Shaping a nanobody against CyaY

The starting design is a 118-residue nanobody that rests all three of its binding loops (CDRs) mainly on the beta strands of CyaY, an iron-sulfur cluster assembly protein from Myxococcota. Every structure and binding effect here is predicted, and none is measured.

Target: MERGRFAKLSSKALEHIDDWLGDLEHEDLDVDLAGDVLTLSFSDGGRFIINAHSAAGQIWMAANKDAWHFDYDEATDRWVASKNGDELMATVARTVGARLGQTITP

Starting design: QVQLQESGGGLVQAGGSLRLSCAASGTDDFLFEMGWYRQAPGKEREFVATIYIFGETDYADSVKGRFTISRDNAKNTVYLQMNSLKPEDTAVYYCAVTTLLDVKYKYWGQGTQVTVSS

Predicted structure:
Amino acid sequence: MERGRFAKLSSKALEHIDDWLGDLEHEDLDVDLAGDVLTLSFSDGGRFIINAHSAAGQIWMAANKDAWHFDYDEATDRWVASKNGDELMATVARTVGARLGQTITP
Amino acid sequence: QVQLQESGGGLVQAGGSLRLSCAASGTDDFLFEMGWYRQAPGKEREFVATIYIFGETDYADSVKGRFTISRDNAKNTVYLQMNSLKPEDTAVYYCAVTTLLDVKYKYWGQGTQVTVSS
């Protein structure tokens, strides 16, 4: 993928997640997007990170004991982890929902 | 390339305590796992403890309740507080880390000797 196209697509994804989780206005979740790094901070002291890694052409996520490397799928306009097929938005919803003890949807 | 510097090993009497440190350098990537393994003479290297980037931990059964792992992400440093040491804890202790770039590839330290005398 061309570098400029990666930057555009990855920024769109991170901004979308920032808006989505921020709009929850959940008292136990703080969302901060700074440059290419989206940090989720939980009131129990836990944190998740989602960042655009331009050298790899991937979005990376670390949560709890897991990490994902998402590649952009042009055919579906989705970010998908090659290791297991996990999709970015669903993965964020599942992991954040589990941490907060409630179901959330993109 | 990730480089690891271990410290804190030494000789201690049974029942005593030691604190191991391992500082990682040479990368701008986030460190995902930081942990400790040990190898006693004539035995295979075995898992001791690991701590993930945001504080989740795993321990070997043989050290639960006696050892505490912690990390300082600002310093890229992992610590192992070893209490109630036993002669069977005698080993070379190795620091091991992974980065988010490749969470399956472990970088290893050179090891630090821990000797527990009776």

Numbering is sequential along each chain, with no antibody scheme. In CDR1, Asp29 hydrogen-bonds to CyaY's His53, Phe30 touches its Ile49, and Phe32 covers its Lys65 to Ala67. CDR2 lies against target residues 47 to 49, Asn64 and Lys65, forming salt bridges with Lys65 and Arg99. CDR3 meets the target around Trp60. Each design alters the best one so far, called the template.

A quick pass on glutamate in place of Leu101, in CDR3, predicts a gain in binding. Both side chains lie against CyaY's Trp60, and the binder's Asp29 loses its hydrogen bond to the target's His53, so the contacts don't explain the gain. This design becomes the template.

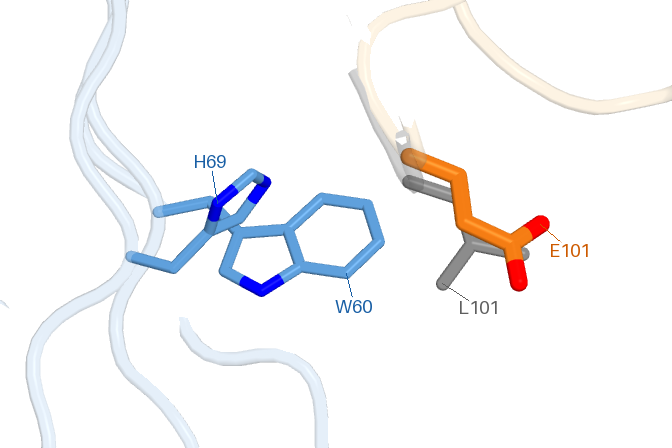
Glutamate in place of Leu101 near CyaY's Trp60 and His69, with the old side chain gray, the new one orange and target residues blue. Throughout, dashed lines are the polar contacts of just the one model drawn; only those that persist from model to model count as bonds in the text.

The design with phenylalanine in place of Asp29, tyrosine in place of Phe32 and glycine in place of Tyr52 shows sharply reduced predicted binding. In the template, these residues touch CyaY's Trp60, its Lys65 to Ala67 stretch and its Lys65, respectively. The new design finds no reliable pose, and no single substitution can be blamed. The template stays.

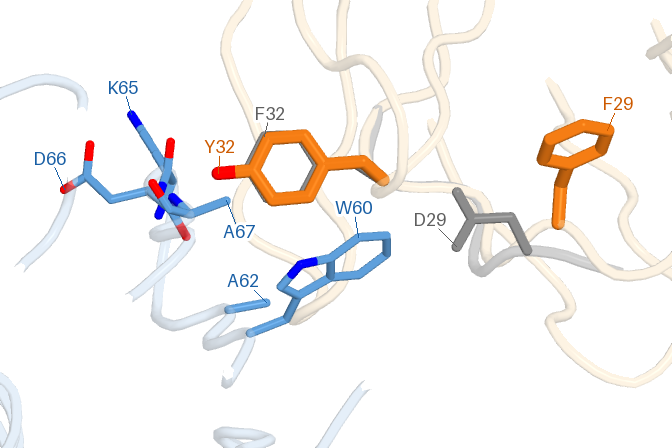
Tyrosine in place of Phe32 and phenylalanine in place of Asp29, laid onto the earlier pose near CyaY's Trp60 and Lys65 to Ala67.

Leucine in place of Glu56, in CDR2, is expected to leave the binder less able to bind. Leucine still reaches CyaY's Asn64 and Lys65, but without a charge it cannot keep the salt bridge to Arg99, the likely cost. Glutamate stays.

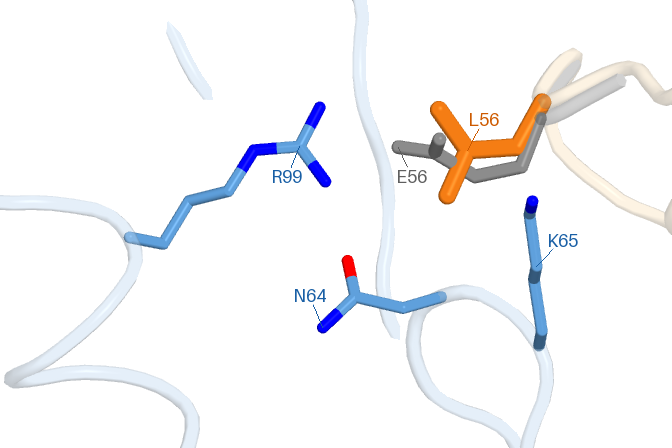
Leucine in place of Glu56, with CyaY's Asn64, Lys65 and Arg99.

In simulations, serine in place of Phe54, also in CDR2, binds far more favorably than the template. The ring lay across CyaY's Arg47, Phe48 and Ile49. Serine touches Phe48 and Asn64, hydrogen-bonds to the Asn64 backbone, and bonds to Arg99 through its own backbone. The binder's Phe30, Ile53 and Leu100 gain contacts with the target's Val37, Ile49 and Ala62, respectively, although Glu56 loses its salt bridge. A small polar residue probably lets the loop settle closer. Serine is carried forward.

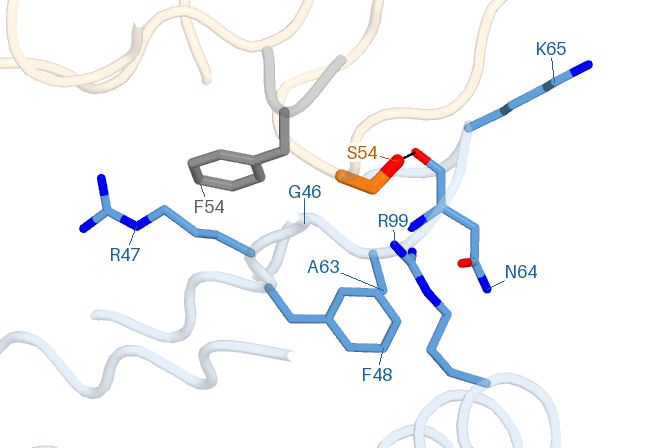
Serine in place of Phe54, with CyaY's Arg47, Phe48, Asn64 and Arg99.

Introduced together, tryptophan in place of Tyr52, threonine in place of Ser54 and arginine in place of Glu101 produce a predicted gain. Tryptophan keeps the contact with CyaY's Lys65. Threonine retains the bond to Asn64, nestles against Ala62 and Ala63, and pairs backbone to backbone with Arg47. Arginine stays on Trp60, without the backbone bond to His69 that glutamate had acquired.

Elsewhere, the binder's Ile53 also bonds to the target's Arg47, Phe30 reaches Asn51 and Glu56 regains Arg99, while Asp58 loses its salt bridge to Lys65 and Leu100 leaves Ala62. The credit can't be divided, and all three substitutions enter the template.

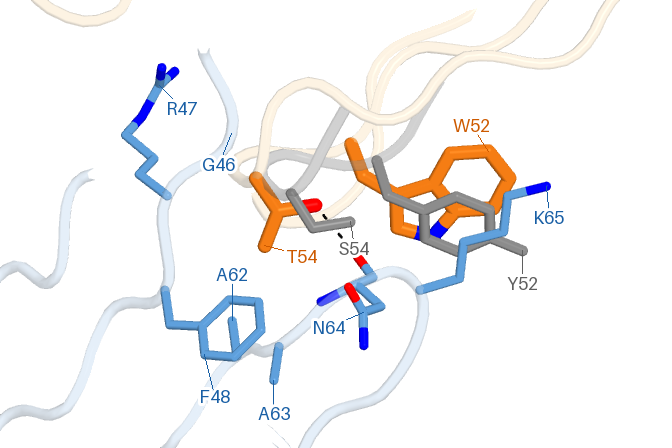
Threonine in place of Ser54 and tryptophan in place of Tyr52, with CyaY's Arg47 and Ala62 to Lys65.

Leucine in place of Trp52, in CDR2, is predicted to bind more weakly than the template. Both touch CyaY's Lys65, but a broad aromatic face may suit lysine's long chain and positive tip better than leucine does. A new contact between the binder's Asp29 and the target's Trp60 doesn't compensate, and tryptophan stays.

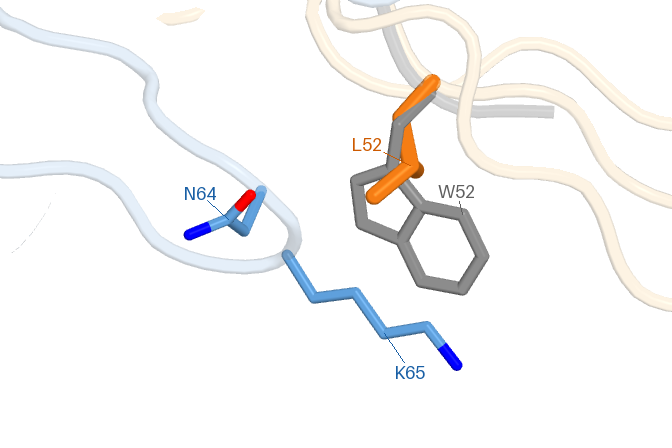
Leucine in place of Trp52, with CyaY's Asn64 and Lys65.

Isoleucine in place of Phe32, in CDR1, seems in the model to hurt binding badly. Phenylalanine spans CyaY's Ala62, Asp66 and Ala67, whereas isoleucine reaches only Ala62. The ring's coverage appears to matter more than the contacts gained elsewhere, which include a restored salt bridge from the binder's Asp58 to the target's Lys65. Phenylalanine stays.

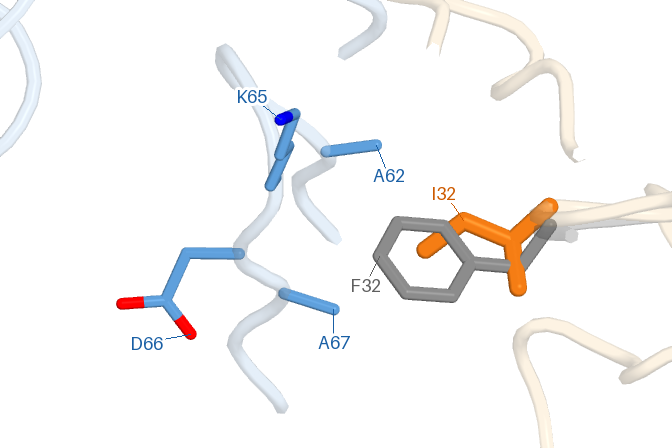
Isoleucine in place of Phe32, with CyaY's Ala62, Asp66 and Ala67.

The design with histidine in place of Asp29, alanine in place of Leu100 and phenylalanine in place of Val103 shows greatly reduced computed binding. Histidine keeps the bond to CyaY's His53 and adds contact with Trp60. In CDR3, alanine preserves leucine's contacts with Trp60 and His69, while phenylalanine lies along Ala67 to His69, where valine only grazed Ala67. Alanine may fill its space poorly, but the contacts don't explain the loss and no substitution is isolated. None is kept.

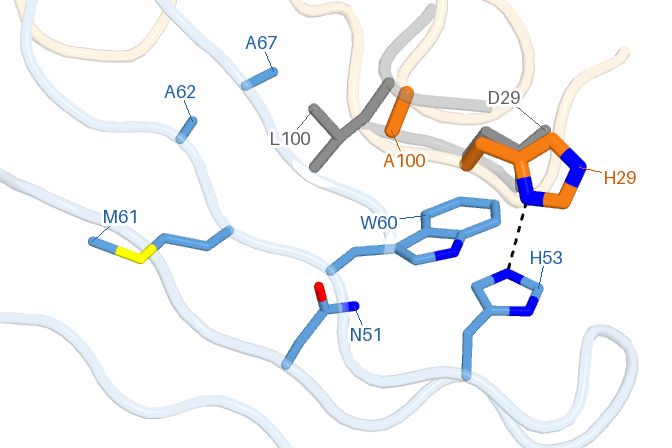
Alanine in place of Leu100 and histidine in place of Asp29, with CyaY's His53, Trp60 and Ala62.

Isoleucine in place of Leu100 is expected to leave the binder about as able to bind. This similarly sized hydrophobic residue still rests on CyaY's Trp60 and keeps the backbone bond to His69. The template keeps leucine.

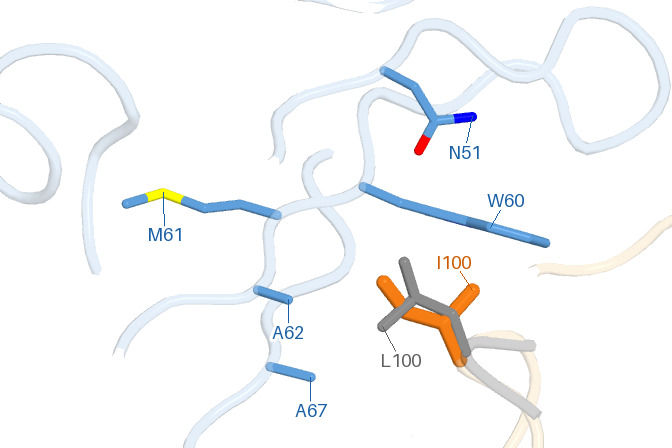
Isoleucine in place of Leu100, with CyaY's Trp60, Met61 and Ala62.

In simulations, leucine in place of Ile53, in CDR2, binds about as favorably as the template. The backbone bond to CyaY's Arg47 disappears while the contact with Ile49 survives, suggesting that the hydrophobic contact matters more. Isoleucine stays.

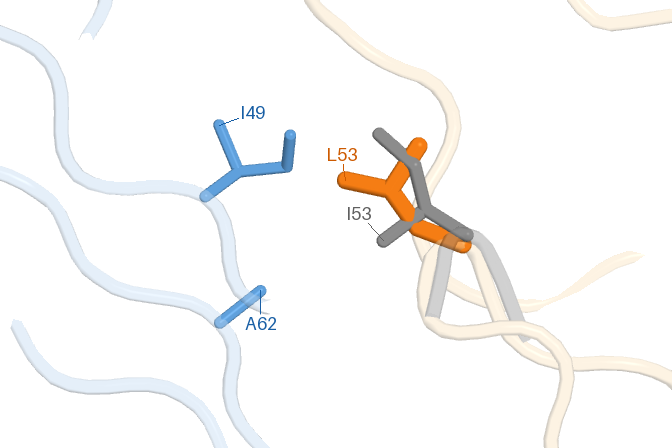
Leucine in place of Ile53, with CyaY's Ile49 and Ala62.

Introduced into the template, tyrosine in place of Thr54 produces a large predicted loss. The ring lies on CyaY's Arg47 and Ile49, much as the original phenylalanine did, giving up threonine's hydrogen bonds and its fit against Ala62 to Asn64. The binder's Ile53 and Phe30 also lose their links to the target's Arg47 and Asn51. Bulk probably holds the loop away, and threonine stays.

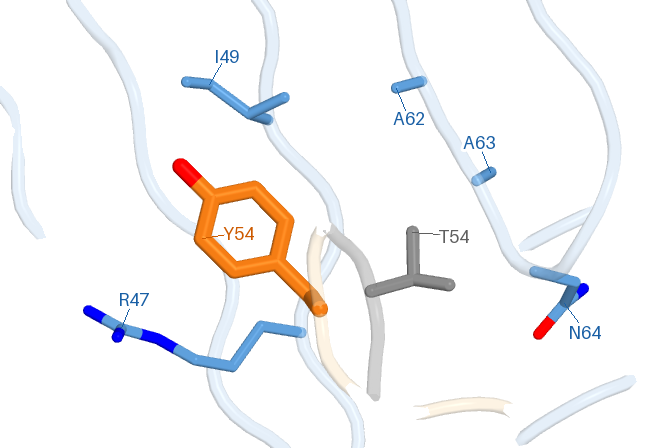
Tyrosine in place of Thr54, with CyaY's Arg47, Ile49 and Ala62 to Asn64.

Glutamate in place of Trp52 is predicted to be far weaker than the template. Although it could in principle pair with CyaY's Lys65, it makes no lasting target contact. The pose shifts, separating the binder's Thr54 from the target's Arg47, and Phe32 from Ala67. Opposite charge seems a poor replacement for a ring here, so tryptophan stays.

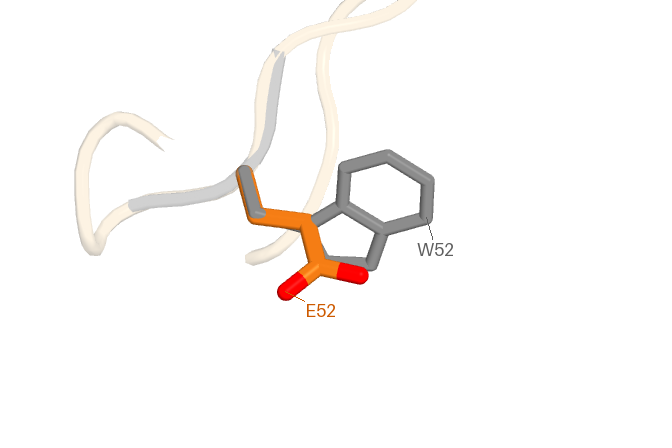
Glutamate in place of Trp52, with the old binder laid onto the new pose and no target residue near enough to draw.

Tryptophan in place of Thr54 seems, by prediction, to hurt binding severely. Threonine fits between CyaY's Arg47 and Asn64, whereas this design has no dependable pose. That is consistent with a site too tight for rings, and the template is unchanged.

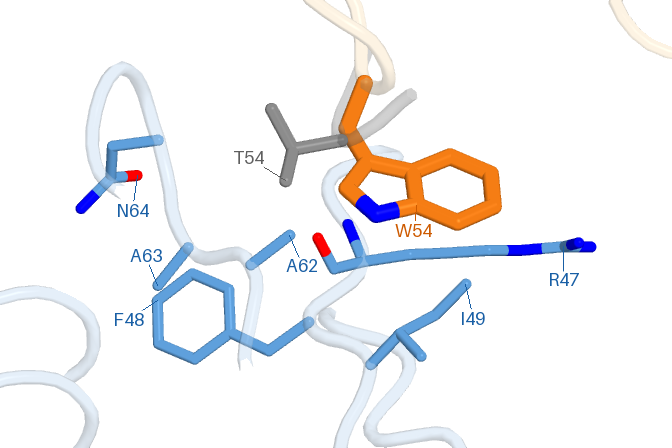
Tryptophan in place of Thr54, with CyaY's Arg47 to Ile49 and Ala62 to Asn64.

The design with tyrosine in place of Ile53 and prolines in place of Leu100 and Arg101 shows much lower predicted binding. Tyrosine keeps contact with CyaY's Ile49 but loses the bond to Arg47. Both CDR3 positions leave Trp60, and Pro100 touches His69 without the backbone bond, which proline has no amide hydrogen to donate. A distorted CDR3 is plausible, though tyrosine may contribute. All three are dropped.

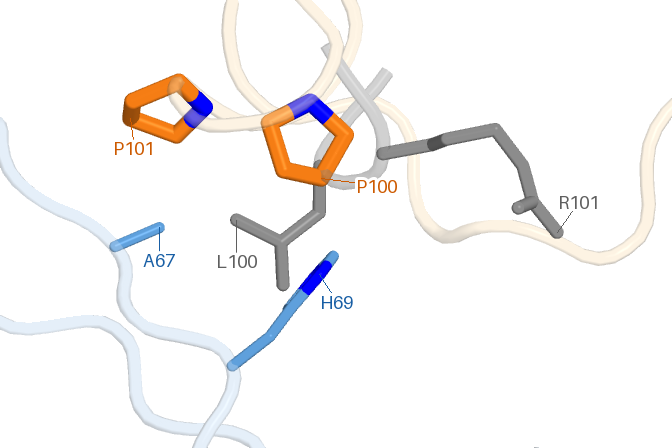
Prolines in place of Leu100 and Arg101, with the old binder laid onto the new pose near CyaY's Ala67 and His69.

Tyrosine in place of Phe30, in CDR1, is expected to leave binding about the same. It only brushes CyaY's Val37 and Asn51, where phenylalanine sat more snugly, and the binder's Ile53 loses its bond to the target's Arg47. This patch appears forgiving of an added hydroxyl. Phenylalanine stays.

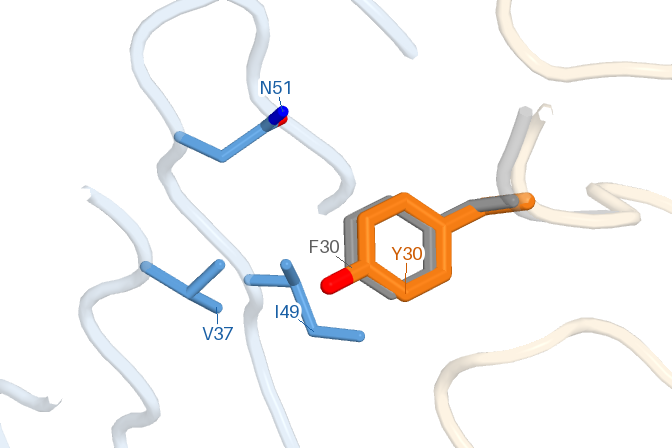
Tyrosine in place of Phe30, with CyaY's Val37, Ile49 and Asn51.

In simulations, lysine in place of Ile53 binds far less favorably than the template. It touches CyaY's Ile49 and loses the bond to Arg47, but so did leucine, with little effect. The likelier problem is a positive charge beside hydrophobic Ile49 and near Arg47. Isoleucine stays.

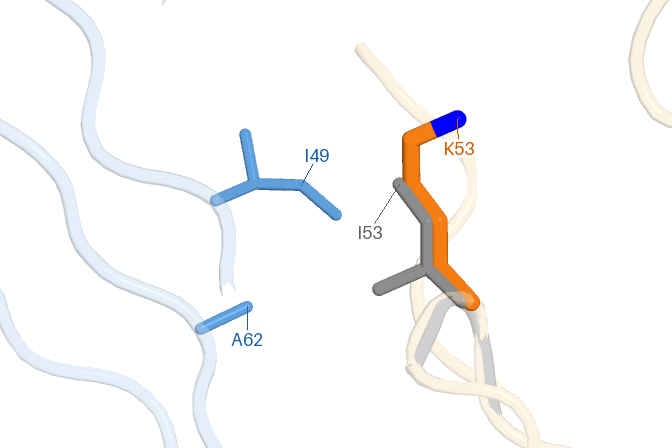
Lysine in place of Ile53, with CyaY's Ile49 and Ala62.

The best design overall carries tryptophan in place of Tyr52, threonine in place of Phe54 and arginine in place of Leu101. It is predicted to bind far better than the start, with a confidently modelled interface.

Final design: QVQLQESGGGLVQAGGSLRLSCAASGTDDFLFEMGWYRQAPGKEREFVATIWITGETDYADSVKGRFTISRDNAKNTVYLQMNSLKPEDTAVYYCAVTTLRDVKYKYWGQGTQVTVSS

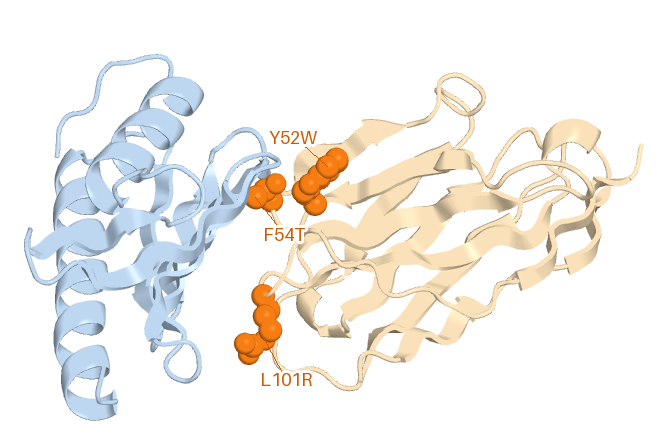
The final complex, with CyaY pale blue, the binder pale orange and side chains that differ from the start as orange spheres.

For this face of CyaY, the predictions favor an interface centered on CDR2. They prefer serine or threonine at binder position 54, bonded to the target's Asn64 backbone, along with an aromatic at 52 against Lys65, isoleucine or leucine at 53 against Ile49, and glutamate at 56 within reach of Arg99. In CDR1 they favor phenylalanine at 32 over the target's Ala62, Asp66 and Ala67, and accept phenylalanine or tyrosine at 30. In CDR3, leucine or isoleucine at 100 suits the target's Trp60 while its backbone bonds to His69, and 101 accommodates either charge.

The predictions disfavor rings at 54, leucine or glutamate at 52, lysine at 53, isoleucine at 32 and leucine at 56. Prolines at 100 and 101 also look risky, though they appear only alongside another substitution.